The starting design was an 84-residue, three-helix minibinder against a GyrI-like domain-containing protein from unclassified Bacillota.

Target sequence: MPKLVNLQVKELPRMYVVGRAIRVKMDMEENPIPALWDRCFAEGTFETLEALEDYHLDKDYVGWLGDWSEDSFVYICGMLMKPEVPVPEGFDWRELAPAKAAVGWIKGRVPEVLFHAHDLTLEALLEAGYEPDHGAGWSMELYNCPRYTNPDENGELILDYYIAVK

Starting design: SSDIFEVYKEDLKEWKKELEEAKNDPSKSFENKFQLFVIFKSAYDYIKRFYDANGDDSDDESMKEALDEFEEALYVYRDSVLER

The binder's second helix formed most of the interface. Its Phe34 sat among target residues Met26, Trp68 and Phe73, its Gln35 hydrogen-bonded to target Tyr161, and its Lys41 bonded to the backbone of target Glu29. The first helix touched target Phe115, and the third rested on target Met26.

All structures and binding outcomes here were computed, not measured. Each candidate was made from the working design, the best so far, and only improvements were carried forward.

## Candidate 1

Next to the starting design, the variant with Tyr8 to Ala and Glu31 to Leu was predicted to bind worse. Glu31 had rested against target Trp68, while Tyr8 had no steady target contact. No reliable placement emerged, leaving the cause open.

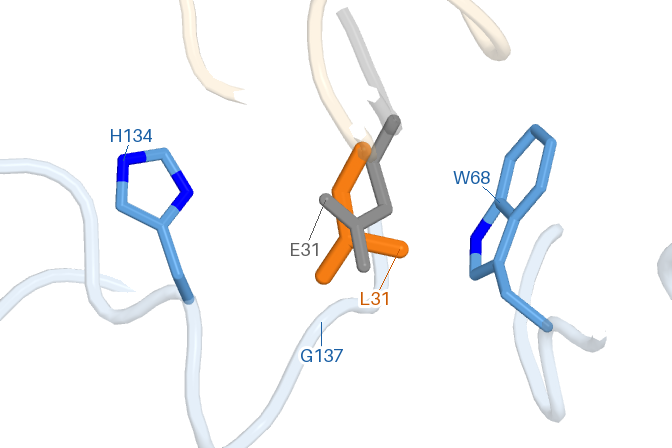
Glu31 to Leu, with the old side chain gray, the new one orange, and target Trp68, His134 and Gly137 blue. Each close-up shows one of several predicted models, with close polar atoms joined by dashes; the text counts only contacts that most of the models share.

## Candidate 2

With Arg78 to Leu, the binder's modelled hold stayed about the same. Arginine had leaned on target Met26, which leucine only grazed. Binder Phe37 and Val81 also left Met26, but Phe30 reached it, perhaps compensating. Arg78 stayed.

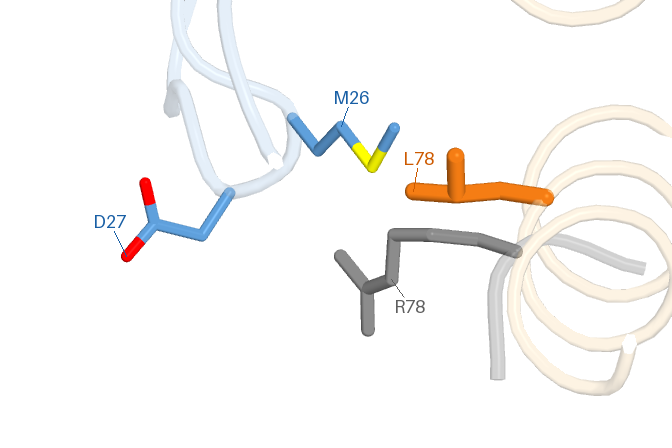
Arg78 to Leu beside target Met26 and Asp27.

## Candidate 3

In the variant with Gln35 to Glu and Ile39 to Ser, predicted binding was far stronger, and both mutations were kept. Glu35 retained contact with target Leu65 and the hydrogen bond to Tyr161, while Ser39 still touched target Phe115. Binder Asn32 gained a hydrogen bond to target Asp119. A carboxylate may accept tyrosine's hydrogen bond better than an amide, despite the like charge of target Glu141 nearby, but neither mutation was tried alone.

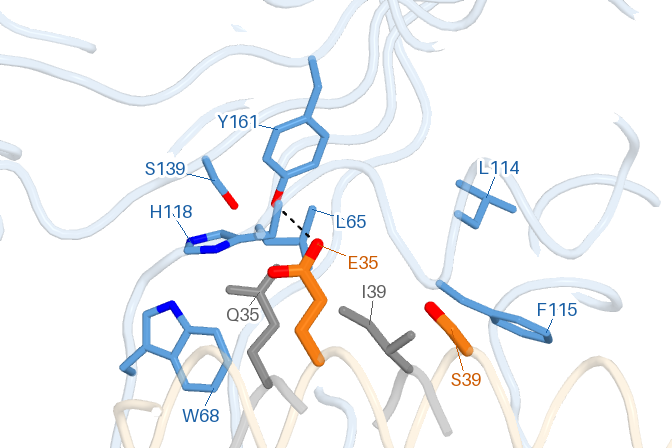
Gln35 to Glu and Ile39 to Ser among target Leu65, Phe115, His118 and Tyr161.

## Candidate 4

For Val38 to Met with Tyr75 to Trp, the computed verdict was strongly destabilizing for binding. Methionine touched more of the target but lost valine's backbone hydrogen bond to target Asn31, and Trp75 only brushed the surface. Binder Trp15, Glu18 and Leu36 lost contacts, suggesting that added bulk shifted the binder.

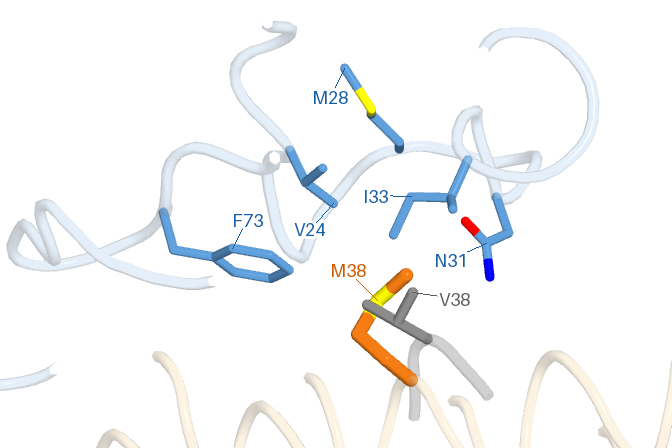
Val38 to Met among target Val24, Asn31 and Phe73.

## Candidate 5

Leu36 to Gly, Phe40 to Leu and Leu82 to Val were together expected to lower affinity sharply. Leu36 and Phe40 had pressed against target Phe115, and Leu82 against target Met26 and Asp71. The variant could not be placed confidently. Smaller side chains may have buried less surface, and glycine may have weakened the helix.

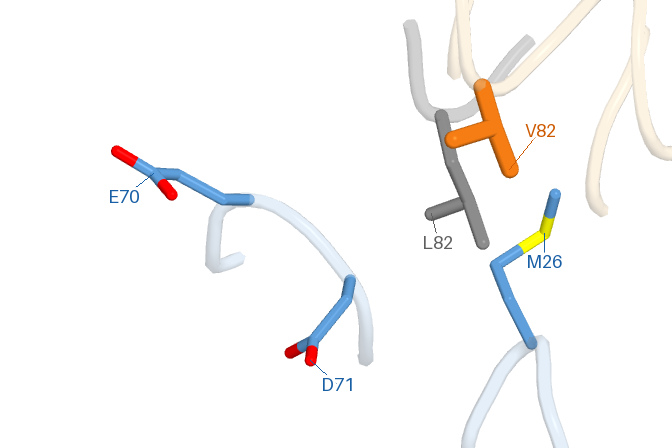
Leu82 to Val near target Met26, Glu70 and Asp71.

## Candidate 6

Next to the working design, the variant with Leu36 to Lys and Lys41 to Met was predicted to bind far worse. Position 36 traded target Phe115 for a salt bridge to Asp119, which binder Lys28 lost. Met41 touched target Asn31 but lacked lysine's hydrogen bond to the Glu29 backbone. The new salt bridge apparently just replaced an existing one.

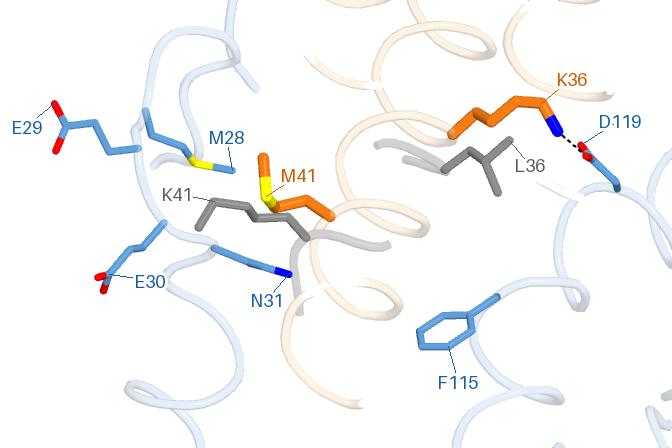
Leu36 to Lys and Lys41 to Met with target Glu29, Asn31, Phe115 and Asp119.

## Candidate 7

With Val38 to Glu, Lys41 to Phe and Leu82 to Ile, the modelled hold loosened greatly. Glu38 put a charge against nonpolar target Ile33 and Phe73, probably at a cost. Phe41 lay along a target loop without bonding to its backbone, while Ile82 stayed on target Met26. Binder Glu35 also lost its bond to target Tyr161.

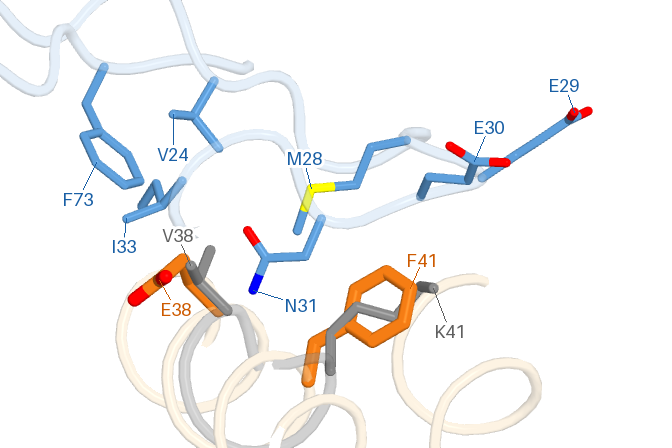
Val38 to Glu and Lys41 to Phe with target Glu29, Asn31, Ile33 and Phe73.

## Candidate 8

In the Val81 to Pro variant, predicted binding was far weaker. Valine had touched target Met26, and no dependable complex emerged with proline. Lacking a backbone amide hydrogen, proline probably disturbed the end of the third helix.

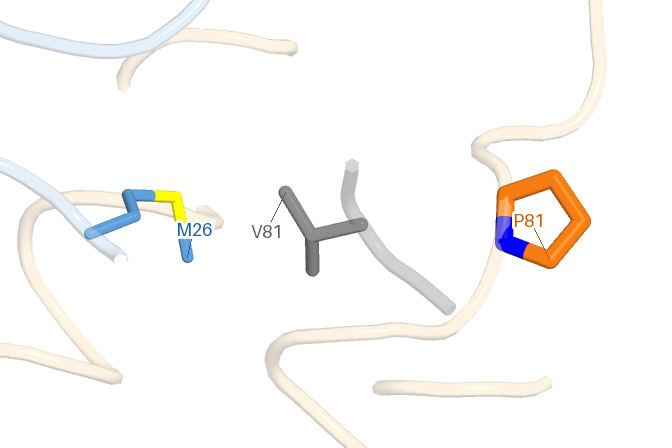
Val81 to Pro, overlaid on the working design's pose, beside target Met26.

## Candidate 9

For Lys28 to Tyr, Phe30 to Asn and Asp45 to Thr, the computed effect on binding was severely destabilizing. The original residues had supplied, respectively, a salt bridge to target Asp119, packing against target Trp68 and Glu70, and a hydrogen bond to the target Asn31 backbone. The new arrangement was uncertain, and any of these could have mattered.

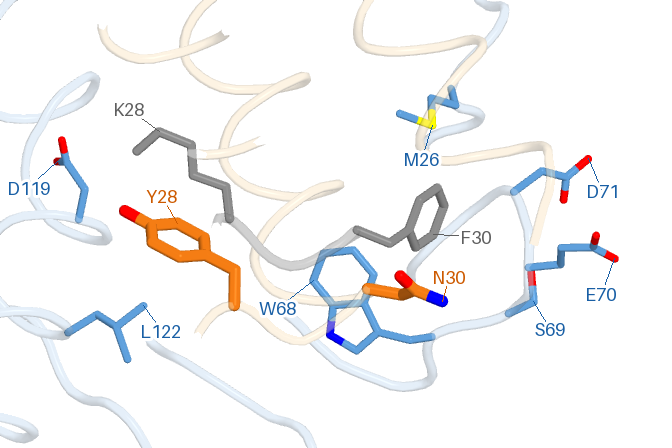
Lys28 to Tyr and Phe30 to Asn near target Trp68, Glu70 and Asp119.

## Candidate 10

Glu31 to Lys with Ser39 to Ala was expected to lower affinity greatly. Lys31 still met target Trp68, and Ala39 touched target Leu114 as well as Phe115. Binder Leu82 left target Asp71, but these modest changes did not explain so large a decline.

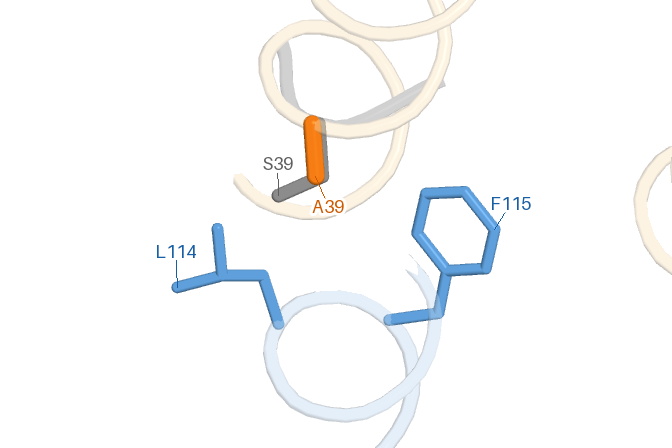
Ser39 to Ala beside target Leu114 and Phe115.

## Candidate 11

Compared with the working design, the variant with Glu31 to Met, Asn32 to Gln and Arg78 to Phe was predicted to bind much worse. Glu31 had contacted target Trp68, Asn32 target His118 and Asp119, and Arg78 target Met26. With three sites changed and no trustworthy placement, none could be singled out.

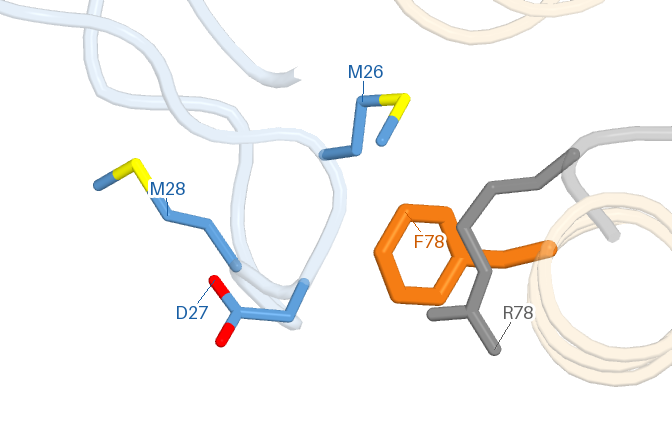
Arg78 to Phe near target Met26, Asp27 and Met28.

## Candidate 12

With Arg84 to Met, the modelled hold tightened, and the mutation was kept. Neither side chain touched the target steadily. Binder Asn32 gained a hydrogen bond to target His118, so the benefit was presumably indirect.

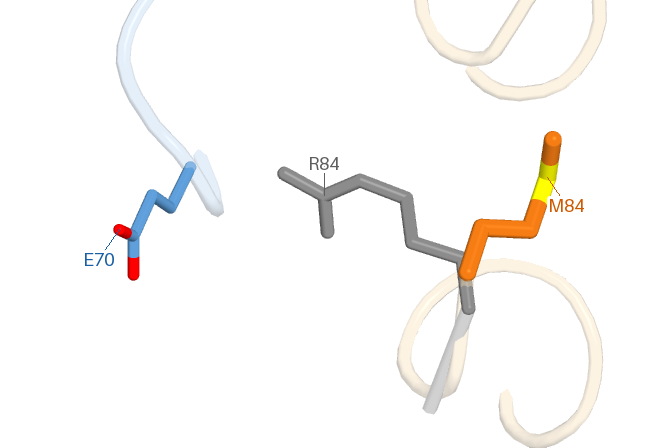
Arg84 to Met with target Glu70.

## Candidate 13

In the variant with Asn32 to His, Phe40 to Tyr and Val81 to Leu, predicted binding was stronger, and all three joined the working design. His32 lay against target His118 and Asp119 without asparagine's hydrogen bonds, while binder Glu35 gained one to target His118. Tyr40 and Leu81 stayed on target Phe115 and Met26, respectively. The slightly larger side chains may have fitted better, though their contributions were not separated.

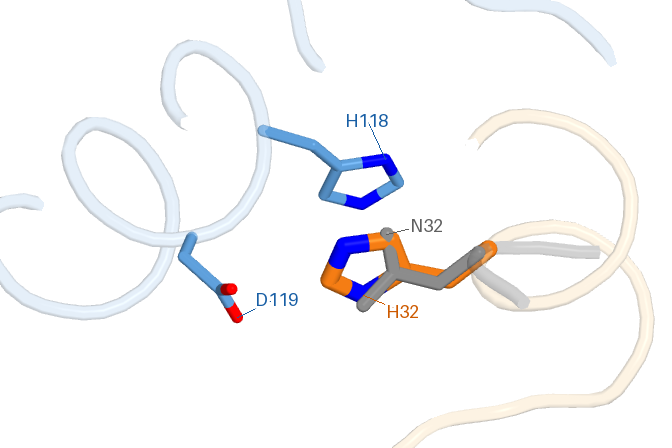
Asn32 to His beside target His118 and Asp119.

## Candidate 14

For Glu14 to Arg with Phe37 to Leu, the computed verdict was roughly neutral, and neither was kept. Arg14 formed a new salt bridge with target Glu112, while Leu37 only skimmed target Met28, where phenylalanine had rested. Gain and loss may have cancelled.

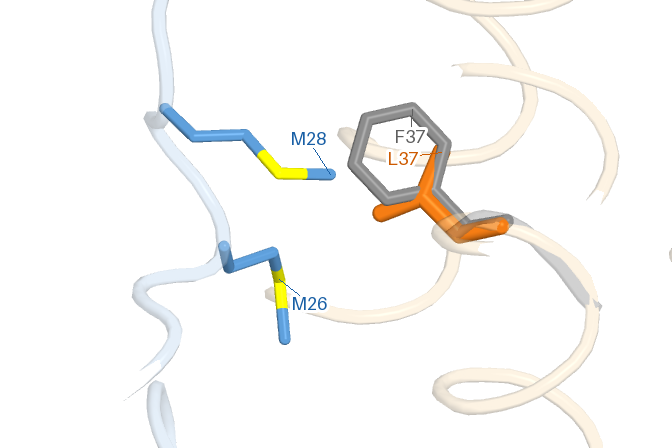
Phe37 to Leu beside target Met26 and Met28.

## Candidate 15

His32 to Ser with Phe34 to His was expected to reduce affinity steeply. His32 had met target His118 and Asp119, and Phe34 had nestled among target Met26, Trp68 and Phe73. The variant's position was unresolved, but a smaller, polar ring plausibly suited that hydrophobic site poorly.

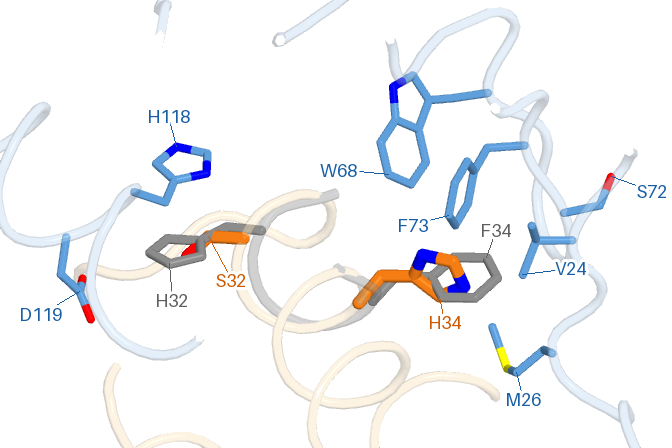
His32 to Ser and Phe34 to His, overlaid on the working design's pose, with target Met26, Trp68, Phe73, His118 and Asp119.

## Candidate 16

Next to the working design, the variant with Ser2 to Lys, Lys41 to Val and Tyr46 to Met was predicted to bind worse. Binder positions 2 and 46 had no steady target contact before or after. Val41 still touched target Met28 but lost the bond to the Glu29 backbone, a likely though unisolated cause.

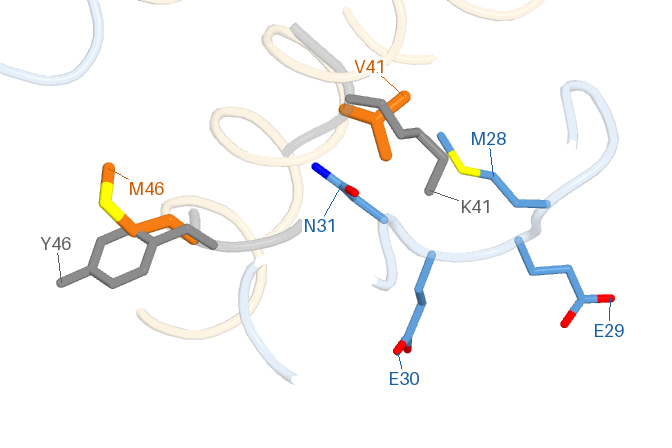
Lys41 to Val and Tyr46 to Met with target Met28, Glu29, Glu30 and Asn31.

## The resulting design

Candidate 13 was the best overall, with a confidently modelled interface and far better predicted binding than the start. Its new residues were His32, Glu35, Ser39, Tyr40, Leu81 and Met84.

Final design: SSDIFEVYKEDLKEWKKELEEAKNDPSKSFEHKFELFVSYKSAYDYIKRFYDANGDDSDDESMKEALDEFEEALYVYRDSLLEM

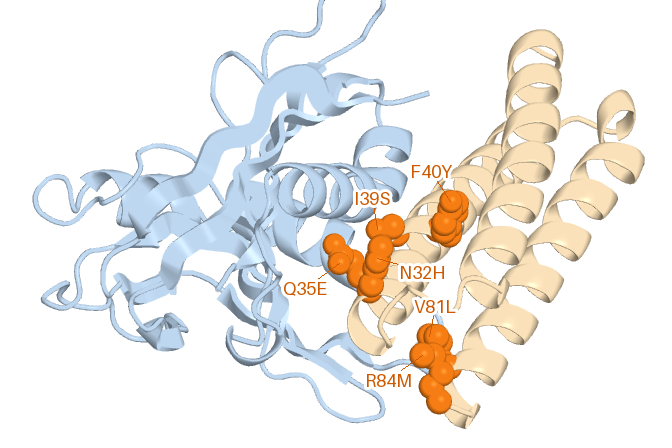
The whole final complex, with the target pale blue, the binder pale orange and the mutated side chains as orange spheres.

## What the target wanted

The predictions favored an interface carried by the second helix across two hydrophobic patches. Aromatic Phe34 and compact Val38 occupied the patch around target Met26 and Phe73, supported by leucines at 81 and 82. Trp15, Leu36 and Tyr40 covered target Phe115.

Among polar residues, they favored glutamate at binder position 35, bonded to target Tyr161 and His118, together with serine at 39. They also favored lysine at 41, donating a hydrogen bond to the target backbone: every candidate that replaced it fared worse.

The predictions argued directly against proline at binder position 81. Less certainly, because the mutations came in groups, they disfavored glycine or lysine at 36, a longer or charged side chain at 38, a polar ring at 34, and replacing Glu31.